Side-chain replacements in a minibinder against a mannose PTS component

The starting design was a 63-residue minibinder that laid two helices against the PTS system mannose-specific EIIBCA component from Chlamydiota. All structures and binding verdicts here were computed, and none has been checked by experiment.

Target, possibly a single domain of the protein: MLNLLFGKEELMVTISHYLDPKMIIFLNGKSRDDVIKSLVDTLVKERKVDHNESLFDAIIEREKIVTTGIGMGVAIPHAKLQEYDDFFIAVGILDKGVDWDALDNNPVRLVFLIGGPDDKQTEYLQILSSLTLALKDEERRKKILNAKSPEEVVKLFEGF

Starting binder: PSELERTIVKIIGMARIMAYNGNIYASAGISSIIDEVIRNSDELSEAAKRKYLGMVERVRRLL

This is the structural model for those sequences.
């Protein structure tokens, strides 16, 4: 198989394109479902989605199948619905670890909620892979947890 | 191969490299997500699904 020299534009998306500072929120004292609800409610408030019930329900039902707590304190709750035209990300930065039944049995402090259409599978995979590549870096995760503003968080994904 | 199929192969490769480098939880997480996308795809043939799921399984054996 021919290995190609790849830039991020050819194989992956630019994560900062999907990040809106208004959709990066710092949360205190919440359960998993309350975190998901808060992020979905913020998406409705900022007019990223029209209604919160279908997205919230889809994410909760998806979470029941297998945890989206991928380890390292990170969870990626997600759902795809045909009513959406574009992907969007909401970020939750949690003051304390939240039980997510994560793969490494550690509590979650960084939540990247992803919603979008159900007919753009390549873009979906590109978002997930770009995000995972960025978040595997322990120093980036520490900097996100210590960020003083949503804008600082967005800057930590430059180059991704 | 389609753009989706090339993307699947690349991301499975990333998961394999993560596993070799000791990023086992990141590898497991992305492997779980790729598995979900492959199984639920309307674009992939059943033969393609079996092929790519087999590749994911080989990565999981590293974990």
């Amino acid at each position: 198989m021919l290995n190609l020299l790849f830039g991020k534009e050819e194989l992956m998306v630019t994560i900062s394109h999907y990040l809106d500072p208004k959709m990066i929120i710092f949360l205190n004292g919440k359960s998993r479902d309350d975190v998901i609800k808060s992020l979905v409610d913020t998406l409705v408030k900022e007019r990223k989605v029209d209604h919160n019930e279908s997205l919230f329900d889809a994410i909760i039902e998806r979470e029941k199948i297998v945890t989206t707590g991928i380890g390292m304190g990170v969870a990626i709750p997600h759902a795809k619905l045909q009513e959406y035209d574009d992907f969007f990300i909401a970020v939750g930065i949690l003051d304390k670890g939240v039980d997510w039944d994560a793969l490494d049995n550690n509590p979650v402090r960084l939540v990247f909620l992803i919603g979008g259409p159900d007919d753009k599978q390549t873009e979906y995979l590109q978002i997930l892979s770009s995000l995972t590549l960025a978040l595997k870096d322990e120093e980036r995760r520490k900097k996100i947890l210590n960020a003083k503003s949503p804008e600082e968080v967005v800057k930590l994904f430059e180059g991704f | 191969p389609s753009e989706l199929e090339r993307t699947i192969v690349k991301i499975i490769g990333m998961a394999r490299i993560m596993a070799y480098n000791g990023n086992i939880y990141a590898s497991a997480g992305i492997s779980s997500i790729i598995d979900e996308v492959i199984r639920n795809s309307d674009e992939l043939s059943e033969a393609a699904k079996r092929k790519y799921l087999g590749m994911v399984e080989r990565v999981r054996r590293l974990l």

On the binder's first helix, Glu3, Leu4, Thr7, Ile11, Met14 and Met18 followed the target helix running from Gln121 to Lys136. From the second, Ile30, Ile33 and Val37 met the same stretch, while Tyr25 reached target Leu103 and Asp104, and Glu36 engaged target Arg62 and His78. Each candidate was compared with the best design up to that point, called the template.

G29A changed a second-helix glycine that only grazed target Ile70 and Leu103. With it introduced, the predicted verdict was improvement. Ala29 rested against Ile70, so the methyl probably filled a small gap, and alanine also favors a helix more than glycine does. The replacement was kept.

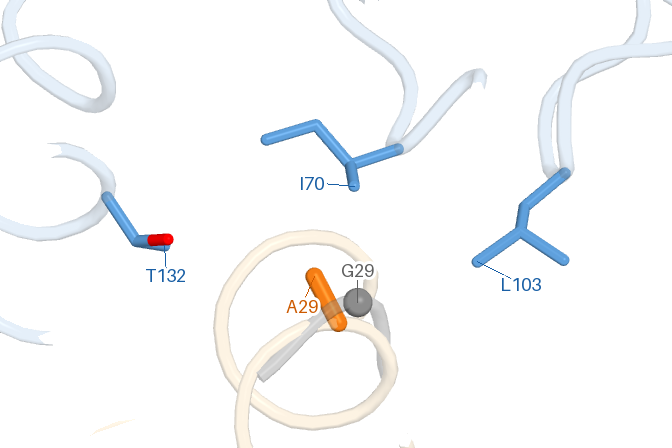
G29A is shown with the old residue in gray, the new side chain in orange, and target Ile70, Leu103 and Thr132 in blue. Here and below, any dashes link polar atoms that lie close in one sampled model; a bond that most other predictions lack is treated as absent in the text.

N40D replaced an asparagine further along that helix with no lasting target contact. As for binding, this candidate was predicted to hold far more tightly. Asp40 formed a salt bridge with target Lys80, and binder Glu36 gained a hydrogen bond to target Tyr124. Added negative charge likely suited the basic patch around target Lys80 and Arg62. This became the template.

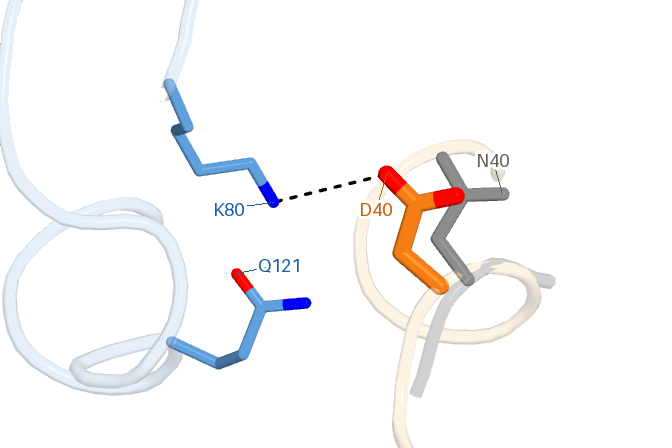
N40D is shown with target Lys80 and Gln121.

Y25R exchanged a second-helix tyrosine that lay against target Asp104. The computed verdict was destabilizing for binding. Arg25 made a salt bridge with Asp104 and touched target Met72, but the ion pair may not have repaid the cost of desolvating and ordering a flexible, charged side chain. Tyr25 stayed.

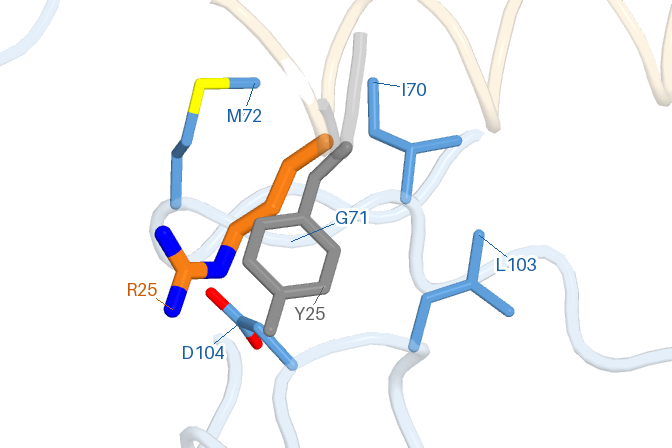
Y25R is shown with target Ile70, Met72, Leu103 and Asp104.

E36D shortened the glutamate that lay against target Arg62 and His78, bridged to the arginine, and hydrogen-bonded to the histidine and target Tyr124. Once the binder acquired it, the complex was expected to be less stable. Asp36 retained only the salt bridge, suggesting that reach mattered as well as charge. The template kept glutamate.

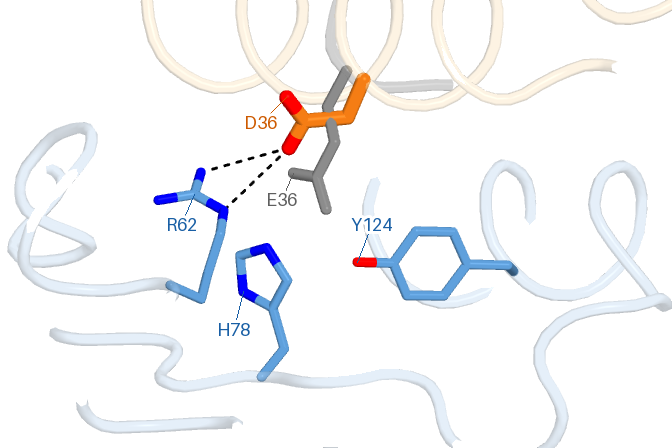
E36D is shown with target Arg62, His78 and Tyr124.

Y25L put an aliphatic side chain in place of the ring beside target Asp104. When it was introduced, the prediction was essentially no change. Leu25 touched target Met72 and Asp104, so an uncharged substitute seemed acceptable there. Binder Asp40 lost its bridge to target Lys80 without evident cost, a caution against crediting that pair alone for the gain from N40D. The template was unchanged.

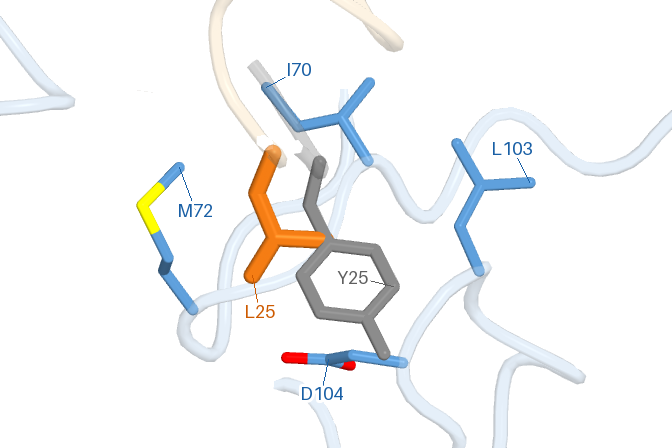
Y25L is shown with target Ile70, Met72, Leu103 and Asp104.

E36F substituted an aromatic ring for the carboxylate held by target Arg62, His78 and Tyr124. On this binder, it meant far looser predicted binding. Phe36 still leaned on Arg62 but made none of the polar bonds, which was probably the main cost. Elsewhere, binder Ile34 gained contact with target Leu125, and binder Lys10 lost its bridge to target Glu10. The candidate was dropped.

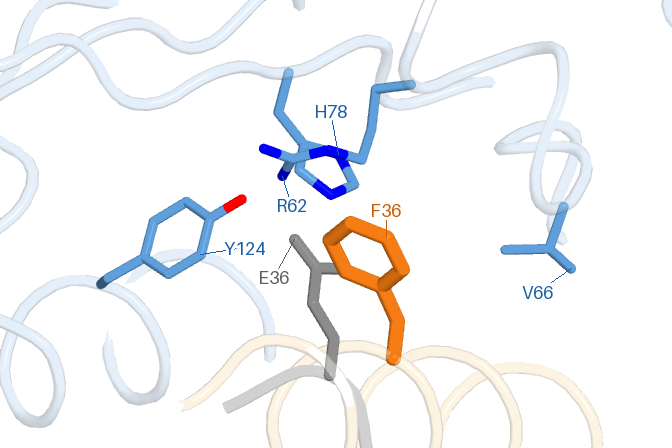
E36F is shown with target Arg62, Val66, His78 and Tyr124.

E36K reversed the charge of the same glutamate, the partner of target Arg62. The modelled verdict was strongly destabilizing. Lys36 hardly reached Arg62, and binder Asp40 parted from target Lys80, consistent with repulsion at a basic patch. New contacts from binder Met14 and Ile34 to target Ser129 and Leu125, respectively, did not compensate, and Glu36 remained.

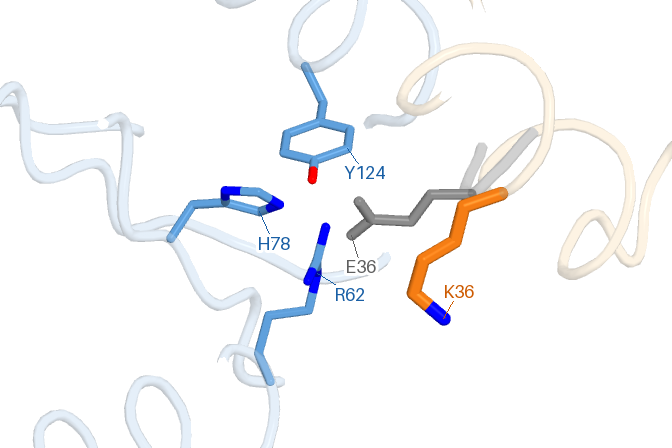
E36K is shown with target Arg62, His78 and Tyr124.

I34E placed an acid where a second-helix isoleucine just brushed target Leu125. With the binder carrying it, the complex was predicted to be much less stable. No reliable pose emerged, so contacts could not explain the result. Possibly a charge was costly so near a hydrophobic surface, or the isoleucine supported the binder's own fold. Ile34 was retained.

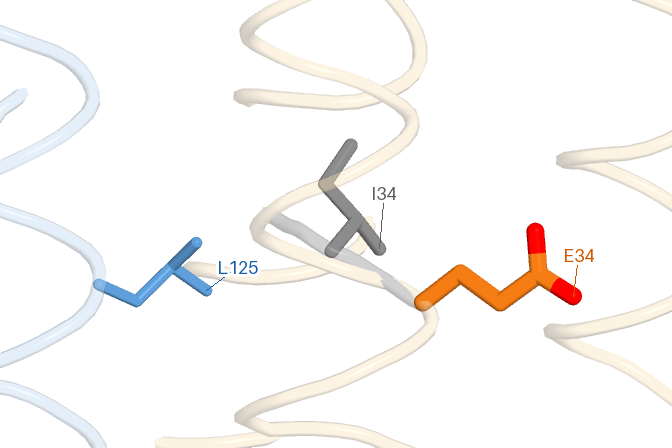
I34E is shown laid onto the earlier design's pose, with target Leu125.

K10N removed a first-helix lysine that formed a salt bridge with target Glu10. With asparagine introduced, predicted binding stayed about level. Asn10 found no steady partner, and the bridge from binder Asp40 to target Lys80 also disappeared. The lysine's ion pair apparently contributed little, and the template stood.

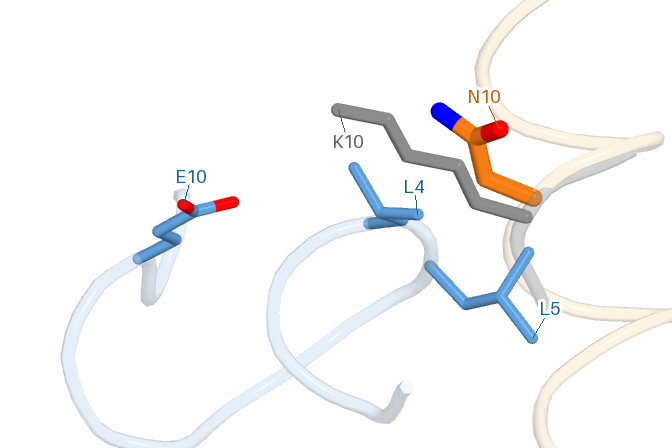
K10N is shown with target Leu4, Leu5 and Glu10.

E36L set a branched hydrophobic residue where glutamate had bonded to target Arg62, His78 and Tyr124. As for the modelled binding, it was much looser. Leu36 touched target Val66 instead, binder Asp40 switched from target Lys80 to Arg62, and binder Ile34 met target Leu125. Like the other substitutes here, leucine presumably suffered from being unable to place a carboxylate where glutamate did. It was discarded.

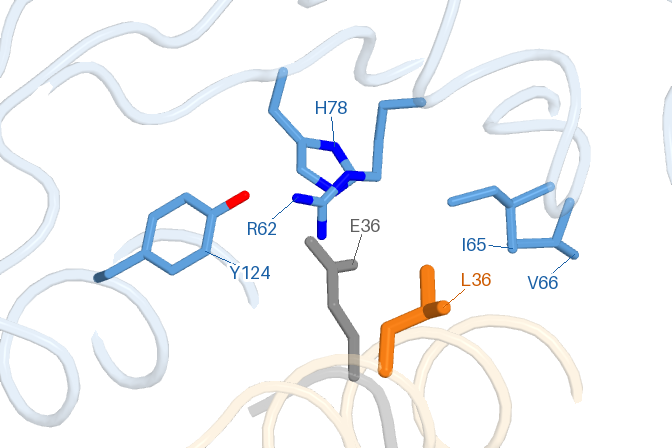
E36L is shown with target Arg62, Val66, His78 and Tyr124.

I30L moved the branch point of a second-helix side chain resting on target Thr132. The predicted verdict was stabilizing for binding. Leu30 reached target Ser129 as well as Thr132, although binder Lys10 lost its bridge to target Glu10. Leucine's shape may have fitted the target helix better, and its greater helix propensity could have helped. It was carried forward.

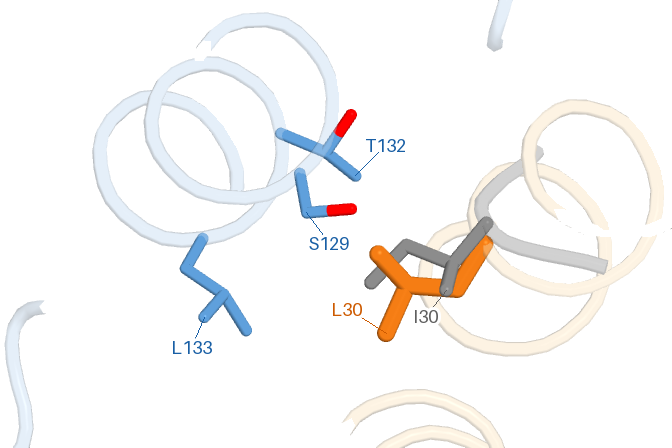
I30L is shown with target Ser129, Thr132 and Leu133.

I11S put a small polar residue in place of a first-helix isoleucine lying on target Leu125 and Ser129. Once the binder had it, the complex was computed to be more stable. Ser11 kept contact with Leu125 and hydrogen-bonded to Ser129. Binder Lys10 and Asn23 also settled against target Leu11 and Lys136, respectively, while binder Leu30 left target Thr132. Pairing the hydroxyls plausibly helped, as might a slight reseating around the smaller side chain. Ser11 joined the template.

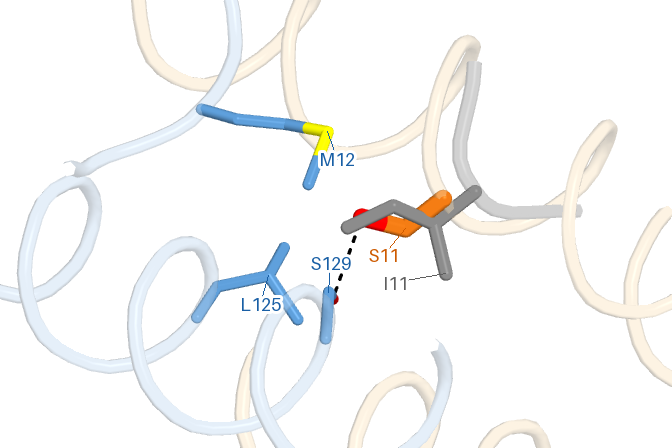
I11S is shown with target Met12, Leu125 and Ser129.

I33F enlarged a second-helix residue that touched target Ile76 and Leu128. With the ring introduced, the prediction was improved binding. Phe33 kept those neighbors and added target Ile70 and His78, probably occupying a pocket that isoleucine had underfilled. Binder Glu36 gave up its hydrogen bond to target Tyr124, so that bond appeared dispensable. This candidate became the template.

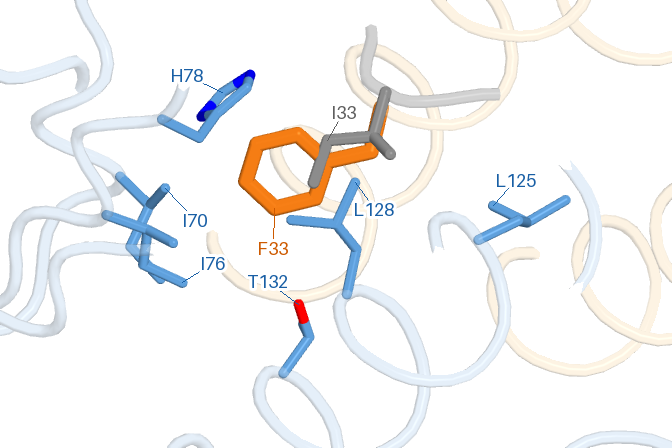
I33F is shown with target Ile70, Ile76, His78 and Leu128.

E3H changed a glutamate near the start of the first helix that lay on target Thr122. On this binder, histidine was predicted to bind much as the template did. His3 held the same contact, and binder Ile8 picked up target Leu125. The negative charge seemed unnecessary, but the replacement was not adopted.

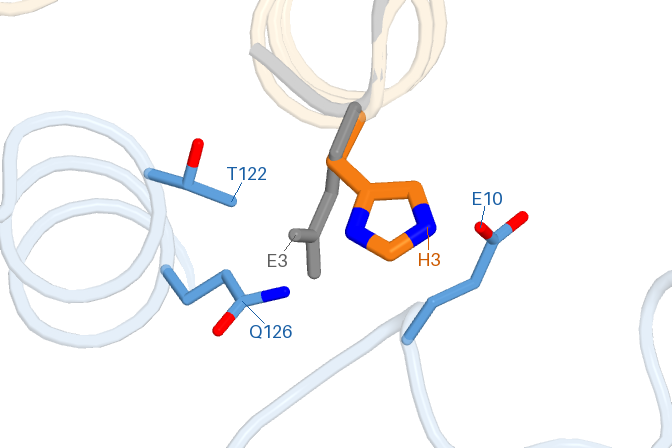
E3H is shown with target Glu10, Thr122 and Gln126.

I17E introduced an acid at a first-helix position that only skimmed target Phe6. The computed verdict was neutral for binding. Glu17 had no persistent target contact and could probably keep its charge in solvent. The template retained isoleucine.

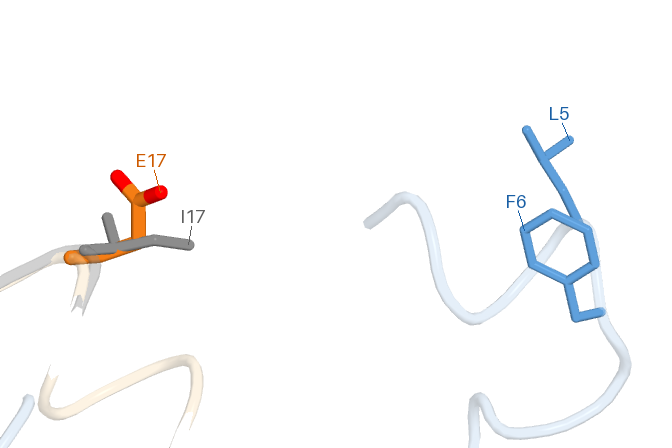
I17E is shown with target Leu5 and Phe6.

E3D shortened the acid resting on target Thr122. With the binder carrying it, the complex was expected to be about as stable as before. Asp3 only grazed target Leu11 and Thr122, and binder Thr7 also slipped off Thr122. Binder Arg6 and Ile8 met target Leu11 and Leu125, respectively, perhaps offsetting those losses. Glu3 stayed.

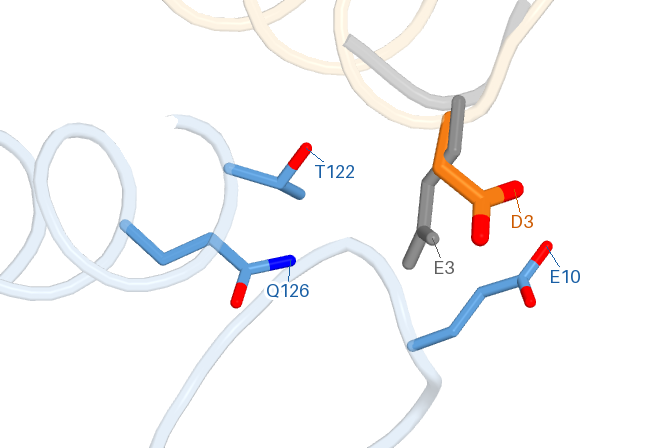
E3D is shown with target Glu10, Thr122 and Gln126.

R6W swapped a first-helix arginine, in faint contact with target Leu11, for tryptophan. When it was introduced, the predicted verdict was no real change. Trp6 touched Leu11 just as lightly, while binder Ala26 gained contact with target Lys136. The position was likely too peripheral to make use of a large ring, and the replacement was left out.

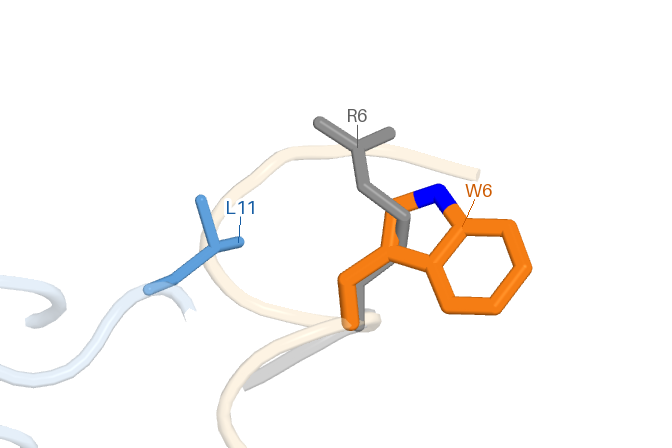
R6W is shown with target Leu11.

The best design overall combined G29A, N40D, I30L, I11S and I33F. It had a confidently modelled interface and ranked far above the start in predicted binding.

Final binder: PSELERTIVKSIGMARIMAYNGNIYASAALSSFIDEVIRDSDELSEAAKRKYLGMVERVRRLL

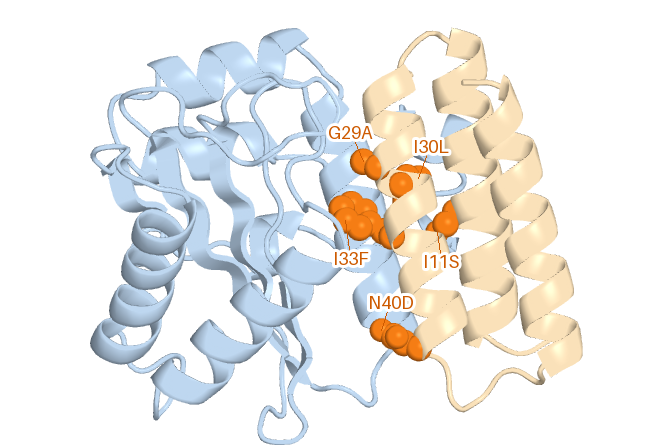
The whole final complex is shown with the target in pale blue, the binder in pale orange, and the side chains that differ from the start as orange spheres.

For this target, the predictions favored a closely fitted, mostly hydrophobic face with an acidic end. On the binder's second helix, that meant alanine at 29 against target Ile70, leucine at 30 against target Ser129, and phenylalanine at 33 among target Ile70, Ile76, His78 and Leu128. The acidic end called for glutamate at 36, facing target Arg62 and His78, and aspartate at 40 near target Lys80. On the first helix, a small hydrogen-bonding serine at 11 suited target Ser129. Binder Thr7, Met14, Met18 and Val37 supplied further packing along the target helix, though they were never varied.

Binder positions 3, 6, 10 and 17 tolerated the replacements tried without benefit, and position 25 accepted tyrosine or leucine. The predictions argued against arginine at 25 and a shorter acid at 36, and most strongly against a hydrophobic or positive residue at 36 or glutamate at 34.